# Tuning a nanobody against an Alteromonas YqcC family protein

A tryptophan on a helix, flanked by loops rich in alanine, proline and methionine, marks this site on the target, a YqcC family protein from Alteromonas. The binder is a nanobody. Every structure and binding outcome here is a computer prediction, not a laboratory measurement.

Target sequence: MDQAMQLLNTLEQQLRHAGLWSQHAPVQGVDSHVPFAADIMPFQQWLQFVLLPRLRELCEQDKPLPSMAVAPAAEMYLPDETAIIDTLTQLDRLAAGTEHD

Starting nanobody: QVQLQESGGGLVQPGGSLRLSCAASGFTFSIYIMGWFRQAPGKEREFVAASVWSGGRTNYADSVKGRFTISTDNAKNTVYLQMNSLNSGDTAVYYCAAQRPYGVFINDEEDYAYWGQGTQVTVSS

Backbone model:
């Protein structure tokens, strides 16, 4: 199994265990100047409804993950969720590969 | 009101150096990813460099890797781009940008919601 897909599945399990997994998609802001961001959804919902689906699609298509920095955002918005932060740190490192400093 | 202000552009000889600065102000939320983009005449804007605000991960376009260095000064809410070994291909308007909240894809222009006005860098003899 792809290491990236394993981390994404772990992230979902961690979100569910922490009670951060939502049953309903967030409401779309029709007047928002910052779409799908902090003005219309919490960070954990962004993880669930934006990040996870996008990265799973890339993994299923056997495409590389884009360069990203999700763990720093998680430290800011979910500072007490150490397990989630650690999983996202591993995702960031995997997406960056060993080729970048 | 979110504001980004670039400075430090100018005319420089090939092989020379410049340091660009970008001061950030007016945020009602913490920013954590800042980037530099550039646009040469008649070309699309392209990614140059990005950094997590606290000096964590950095990322560079292949065309500038080894020559440009991005850095941050948290006390001044400022990000810098040190440009060395400049050549004519580096002539462009350079833009500082900040990602929207939860913007986490470092190289993707679409994840940057806040942009400065730009500063011109011209490399010519």
């Amino acid at each position: 199994m792809d290491q990236a897909m394993q981390l994404l599945n772990t992230l979902e399990q961690q979100l569910r265990h922490a009670g951060l997994w939502s049953q309903h998609a967030p409401v779309q802001g029709v007047d928002s100047h910052v779409p799908f961001a902090a003005d219309i959804m919490p960070f954990q919902q962004w993880l669930q409804f934006v990040l996870l689906p996008r990265l799973r699609e890339l993994c299923e298509q056997d495409k590389p993950l884009p360069s990203m920095a999700v763990a720093p955002a998680a430290e800011m918005y979910l500072p007490d969720e150490t397990a989630i932060i650690d999983t996202l740190t591993q995702l960031d490192r995997l997406a960056a590969g060993t080729e970048h400093d | 009101q979110v504001q980004l202000q670039e400075s430090g552009g100018g005319l420089v000889q090939p092989g020379g150096s410049l340091r660009l600065s970008c001061a950030a102000s007016g945020f009602t939320f913490s920013i954590y990813i800042m980037g530099w983009f550039r646009q040469a005449p008649g070309k699309e804007r392209e990614f140059v460099a990005a950094s997590v605000w606290s000096g964590g991960r950095t990322n560079y376009a292949d065309s500038v890797k080894g020559r440009f260095t991005i850095s941050t000064d948290n006390a001044k809410n400022t990000v810098y781009l040190q440009m060395n070994s400049l050549n004519s291909g580096d002539t462009a308007v350079y833009y500082c940008a900040a990602q929207r909240p939860y913007g986490v894809f470092i190289n993707d222009e679409e994840d940057y919601a806040y942009w400065g006005q730009g500063t011109q860098v011209t490399v010519s003899s």

Numbering runs sequentially along each chain and follows no antibody scheme. At the start, the nanobody's CDR3 loop lies against that tryptophan, Trp46, and both neighbouring loops, while CDR1 and CDR2 meet target Pro72, Ala73 and Met76. Each round mutates the parent, the best nanobody so far.

## Round 1: Thr58Gly

Thr58 in CDR2 has no lasting contact with the target. Would the Thr58Gly variant be a stronger or a weaker candidate for binding?

Prediction: Neither; it seems equivalent. Gly58 also stays clear, although the nanobody shifts and trades contacts elsewhere. The parent is kept.

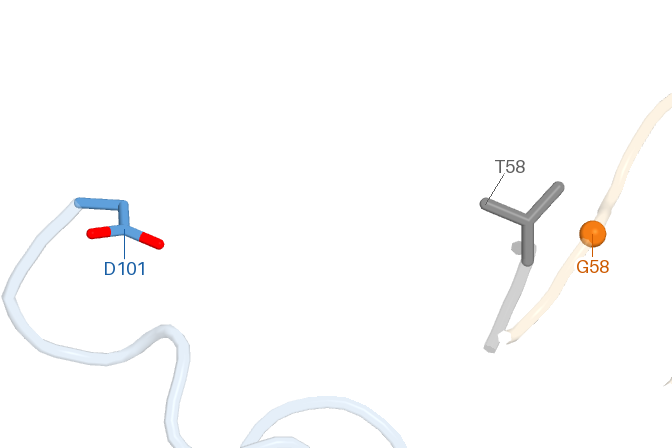
Thr58Gly near target Asp101, with the old residue in gray, the new in orange and the target's in blue. Here and below, any dashes link polar atoms that lie close in one sampled model; the description keeps to bonds found in a majority of the models.

## Round 2: Tyr102Asn

Tyr102 in CDR3 rests against target residues including Ala37, Met41, Phe43 and Trp46, and hydrogen-bonds to the backbone of Met41 and Phe43. If Tyr102Asn were the only difference from the parent, would binding remain the same?

Prediction: No, it would be expected to decrease. No reliable pose emerges; asparagine is probably too short to replace the ring.

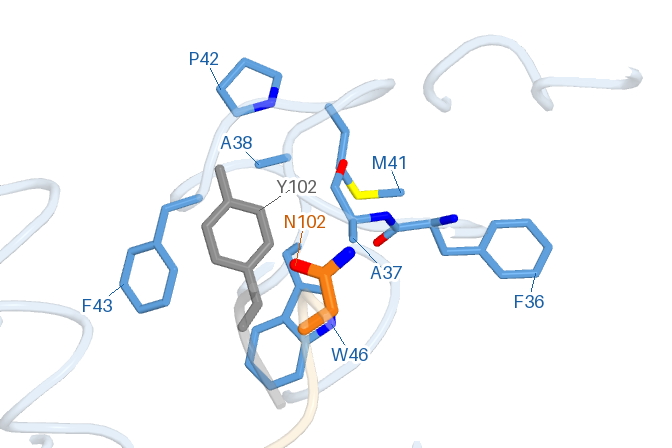
Tyr102Asn laid onto the parent's pose, among target Met41, Phe43 and Trp46.

## Round 3: Ile106Ser

Ile106 in CDR3 pairs its backbone with target Ser67 and lies along Ser67, Met68 and Ala69. Would you expect Ile106Ser to destabilise the complex?

Prediction: Yes, the complex is likely destabilised, and its arrangement is uncertain. Serine could make the same backbone bond, which suggests that the nonpolar side chain matters.

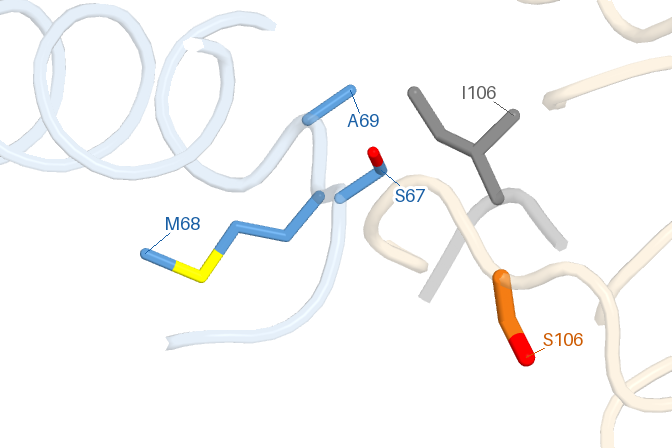
Ile106Ser laid onto the parent's pose, beside target Ser67, Met68 and Ala69.

## Round 4: Tyr114Asn

Tyr114, at the end of CDR3, does not consistently reach the target. What happens to affinity when Tyr114Asn is introduced?

Prediction: Modelled affinity rises, and this variant becomes the parent. Asn114 also stays clear, so its contacts offer no explanation. The nanobody resettles, bringing its Ile31, Tyr32 and Pro101 onto target Met76, Pro35 and Ser32 respectively, while its Arg57 releases target Asp92.

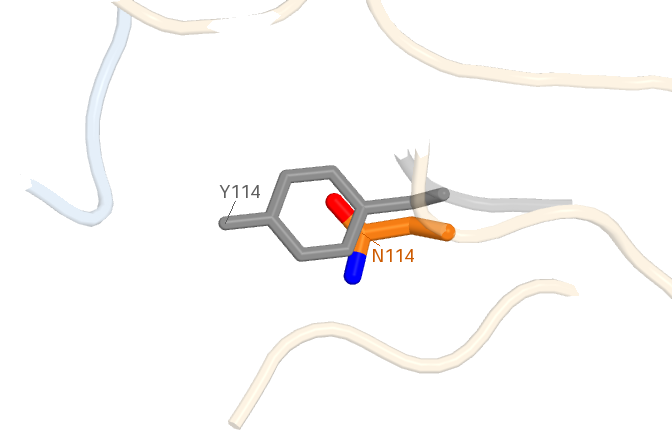
Tyr114Asn, with the old binder laid onto the new pose and no target residue nearby.

## Round 5: Ser30Asn

In the new pose, Ser30 in CDR1 has no regular partner. Does Ser30Asn undermine what the parent already does well?

Prediction: No, it builds on it, and the mutation is carried forward. Asn30 meets target Val34, perhaps through its longer reach. Binder Tyr32 gains contact with target Phe36 and hydrogen bonds to the backbone of Ala69 and Ala73, which may outweigh contacts lost by binder Ile31 and Asn59.

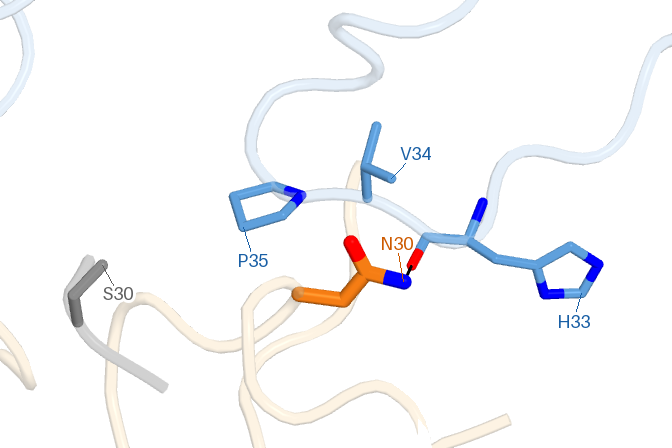
Ser30Asn near target His33, Val34 and Pro35, with the old binder laid onto the new pose.

## Round 6: Asp111Thr

Asp111 in CDR3 forms a salt bridge with target Arg54. Would the Asp111Thr variant be a stronger or a weaker candidate?

Prediction: Far weaker, it seems, with no dependable pose. Neutral threonine cannot pair with the arginine's charge, the likely cause.

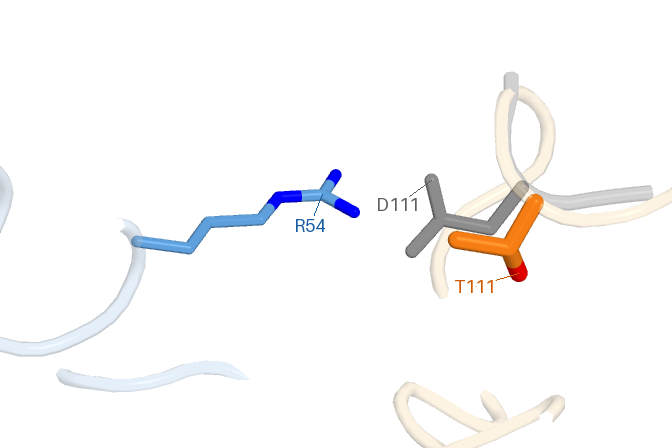
Asp111Thr laid onto the parent's pose, facing target Arg54.

## Round 7: Ile33Val

Ile33 in CDR1 only grazes target Ala69. With Ile33Val as the sole difference, would binding remain the same?

Prediction: Yes, computed binding stays about the same, and the parent stands. The shorter valine loses a contact that probably contributes little.

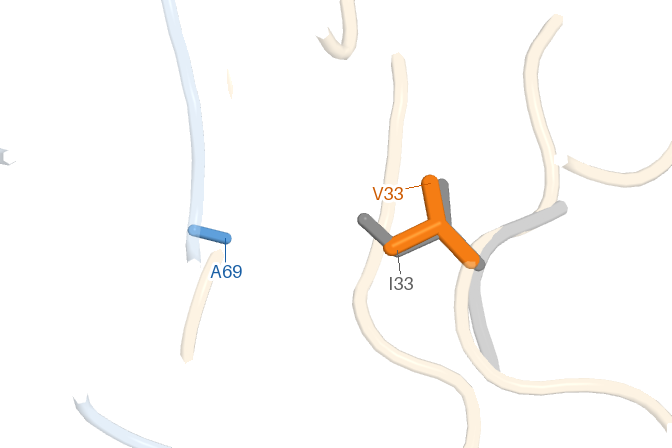
Ile33Val beside target Ala69.

## Round 8: Thr58Tyr and Tyr102Ile

Thr58 in CDR2 now brushes target Asp101, while Tyr102 in CDR3 sits against target Ala37, Met41 and Val50. Would you expect Thr58Tyr with Tyr102Ile to destabilise the complex?

Prediction: Yes, the complex is likely destabilised severely. Tyr58 finds no partner. Ile102 retains only target Val50 and adds a hydrogen bond from its backbone to Arg54, as the nanobody moves and sheds CDR1 contacts. Losing the ring would fit round 2, but neither mutation is tested alone.

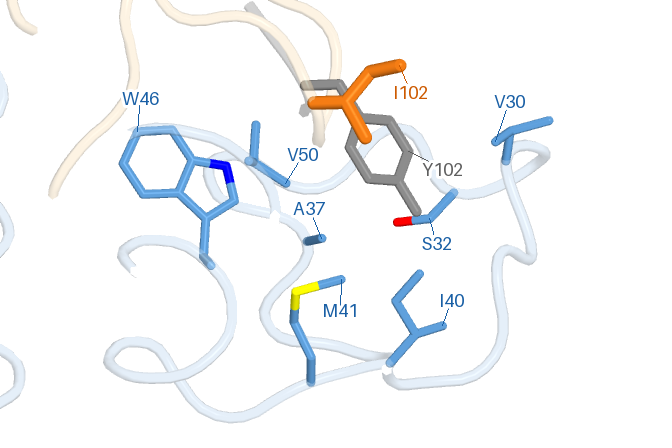
Tyr102Ile among target Ala37, Met41, Trp46 and Val50.

## Round 9: Ile31Trp and Gly103Asn

Ile31 in CDR1 skims target Pro35, and Gly103 in CDR3 lightly meets target Trp46 and Arg54. What happens to affinity with Ile31Trp and Gly103Asn?

Prediction: Expected affinity falls sharply, and the variant cannot be placed reliably. Both mutations add bulk, so either might crowd the interface.

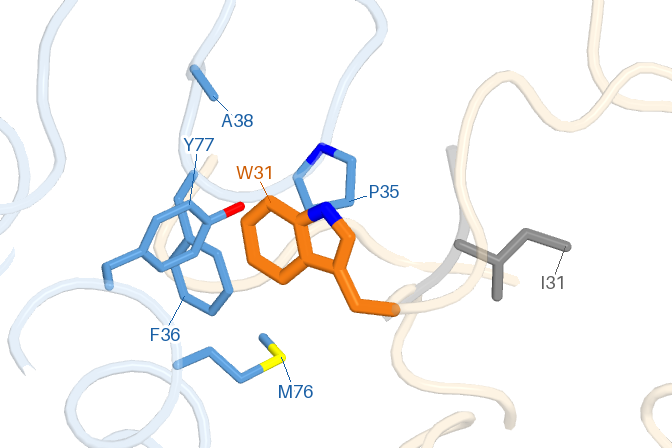
Ile31Trp laid onto the parent's pose, near target Pro35, Phe36 and Met76.

## Round 10: Gly103Glu and Asn107Gln

In CDR3, Gly103 lies just within reach of target Trp46 and Arg54, and Asn107 of target Pro66 and Ser67. Do Gly103Glu and Asn107Gln undermine what the parent does well?

Prediction: Yes, badly, leaving no trustworthy pose. Both variants that replace Gly103 suffer, hinting that the loop needs glycine's small size or flexibility, though each carries another mutation.

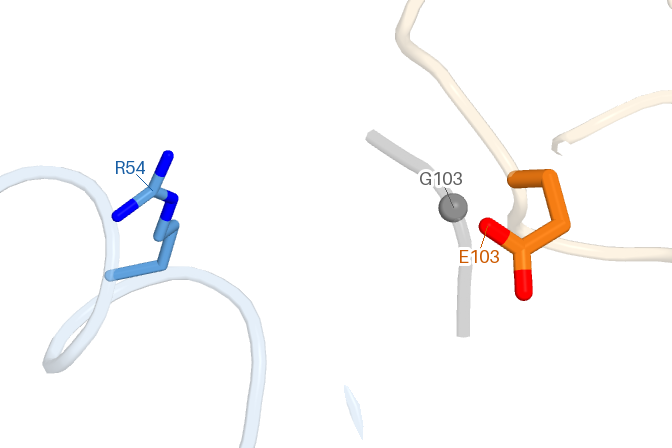
Gly103Glu beside target Arg54.

## Round 11: Pro101Thr and Ile106Val

In CDR3, Pro101 nestles against target Ser32, His33, Val34 and Ala37, its backbone hydrogen-bonding to Phe36 and Trp46. Binder Ile106 still follows target Ser67 to Ala69. Would Pro101Thr with Ile106Val make a stronger or a weaker candidate?

Prediction: Much weaker, it seems, and the pose is unresolved. The mutations may loosen the hold on both target loops, but their effects cannot be separated.

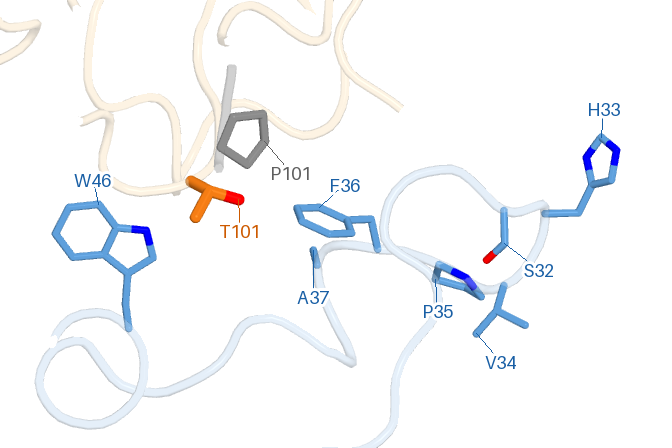
Pro101Thr beside target Ser32 to Ala37 and Trp46.

## Round 12: Asp108Ser

Asp108 in CDR3 also forms a salt bridge with target Arg54. If Asp108Ser were the only change, would binding remain the same?

Prediction: Yes, modelled binding is roughly unchanged, and the parent is kept. Ser108 merely brushes target Pro66. This bridge appears dispensable, perhaps because binder Asp111 remains to pair with the arginine.

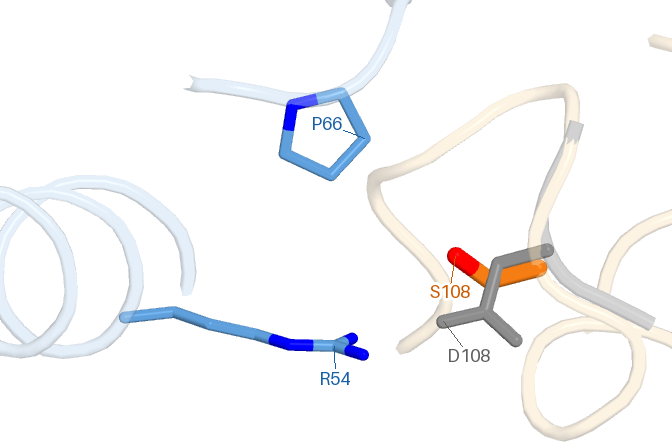
Asp108Ser near target Arg54 and Pro66.

## Round 13: Ile33Leu and Pro101Gly

Ile33 in CDR1 scarcely reaches target Ala69, whereas Pro101 in CDR3 fits against the target's Ser32 to Ala37 loop. Would you expect Ile33Leu with Pro101Gly to destabilise the complex?

Prediction: No, the complex is likely stabilised, and both mutations join the parent. Leu33 makes no lasting contact. Gly101 hydrogen-bonds to the backbones of target Ser32 and Ala37 as well as Phe36, and keeps the bond to Trp46. Binder Arg100 gains a salt bridge with target Asp31, and binder Tyr102 leaves target Met41 but bonds to Val30 and Arg54. Glycine plausibly lets the backbones approach more closely, although a contribution from Leu33 cannot be excluded.

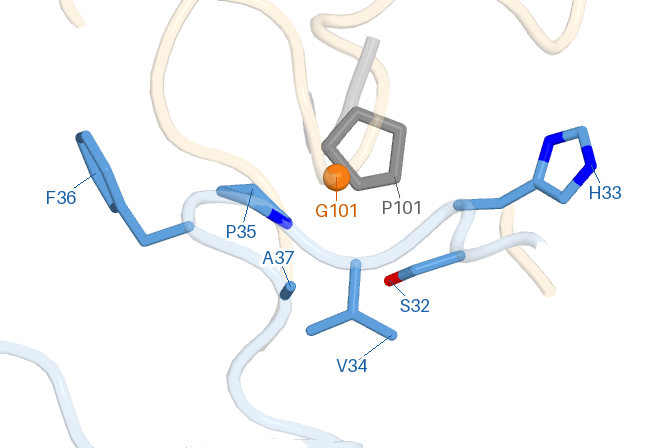
Pro101Gly against the target loop from Ser32 to Ala37.

## Round 14: Tyr32Pro and Gly101Phe

Tyr32 in CDR1 lies among target Pro35, Phe36, Ala73 and Met76, bonding to the backbone of Ala69 and Ala73. Gly101 in CDR3 holds the backbone of target Ser32, Phe36 and Ala37. What happens to affinity with Tyr32Pro and Gly101Phe?

Prediction: Computed affinity falls steeply, with no clear pose. Proline lacks tyrosine's aromatic ring and hydroxyl, and phenylalanine may force the backbones apart; either could be responsible.

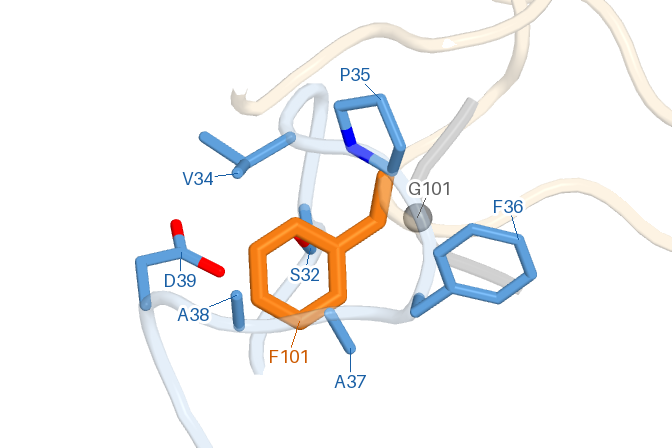
Gly101Phe laid onto the parent's pose, near target Ser32, Phe36 and Ala37.

## Round 15: Tyr32Leu and Asn59Lys

Tyr32 in CDR1 spans the target's Phe36 loop and Ala73 helix, and Asn59 in CDR2 hydrogen-bonds to target Glu99. Do Tyr32Leu and Asn59Lys undermine what the parent does well?

Prediction: Yes, heavily. Leu32 only skims target Pro35. Lys59 grazes target Ser67 and Ala96 and, despite its charge, forms no bridge to Glu99. Losses at either position could explain the decline.

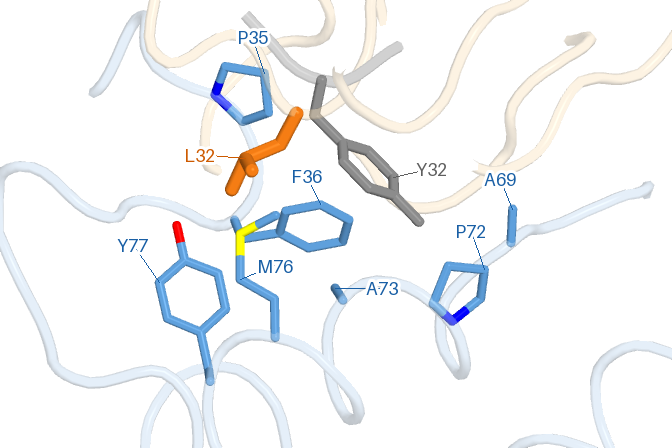
Tyr32Leu among target Pro35, Phe36, Ala73 and Met76.

## Round 16: Phe105Tyr

Phe105 in CDR3 occupies a pocket lined by target Arg54, Leu55, Leu58, Pro66 and Met68. Would the Phe105Tyr variant be a stronger or a weaker candidate?

Prediction: Far weaker, it seems. Tyr105 keeps only target Arg54 and Pro66, and the salt bridge to target Asp31 is lost. This largely nonpolar pocket probably cannot accommodate a hydroxyl.

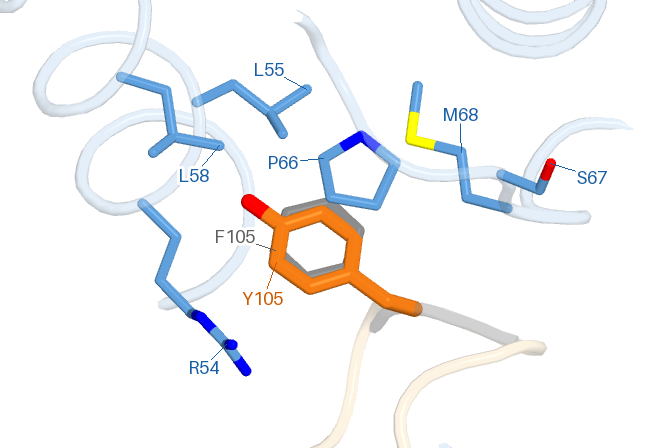
Phe105Tyr beside target Arg54, Leu55, Leu58, Pro66 and Met68.

## Ser30Asn, Ile33Leu, Pro101Gly and Tyr114Asn together

The best design comes from round 13 and is predicted to bind far better than the starting nanobody.

Final sequence: QVQLQESGGGLVQPGGSLRLSCAASGFTFNIYLMGWFRQAPGKEREFVAASVWSGGRTNYADSVKGRFTISTDNAKNTVYLQMNSLNSGDTAVYYCAAQRGYGVFINDEEDYANWGQGTQVTVSS

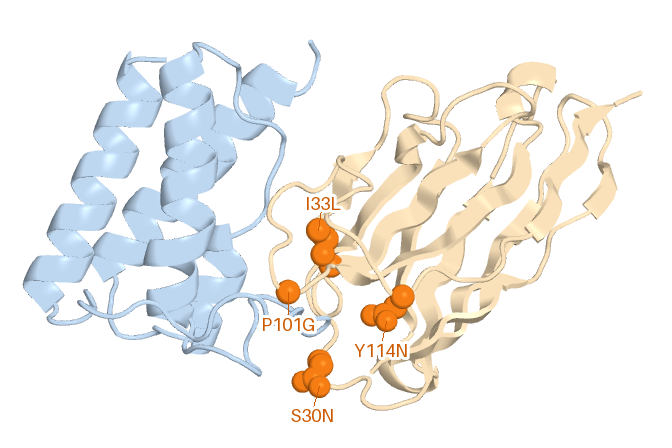
The final complex, with the target pale blue, the binder pale orange and the mutated side chains as orange spheres.

## What does this target want from a binder?

The predictions favor an interface carried by CDR3. Gly101 offers backbone hydrogen bonds to the target's Ser32 to Ala37 loop, and Tyr102 supplies a ring and hydroxyl. Nonpolar Val104, Phe105 and Ile106 cover the target surface from Trp46 to Met68, while acidic Asp111 pairs with target Arg54. In CDR1, they favor Asn30 and an aromatic hydrogen-bond donor, Tyr32. Asn114 helps without steady contact.

They disfavor a hydroxyl on the binder's Phe105, small polar residues at 102 or 106, and loss of the charge at 111. Paired mutations also caution against replacing Tyr32 or enlarging Gly101 or Gly103. By contrast, smaller side chains at binder positions 33, 58 and 108 make little predicted difference.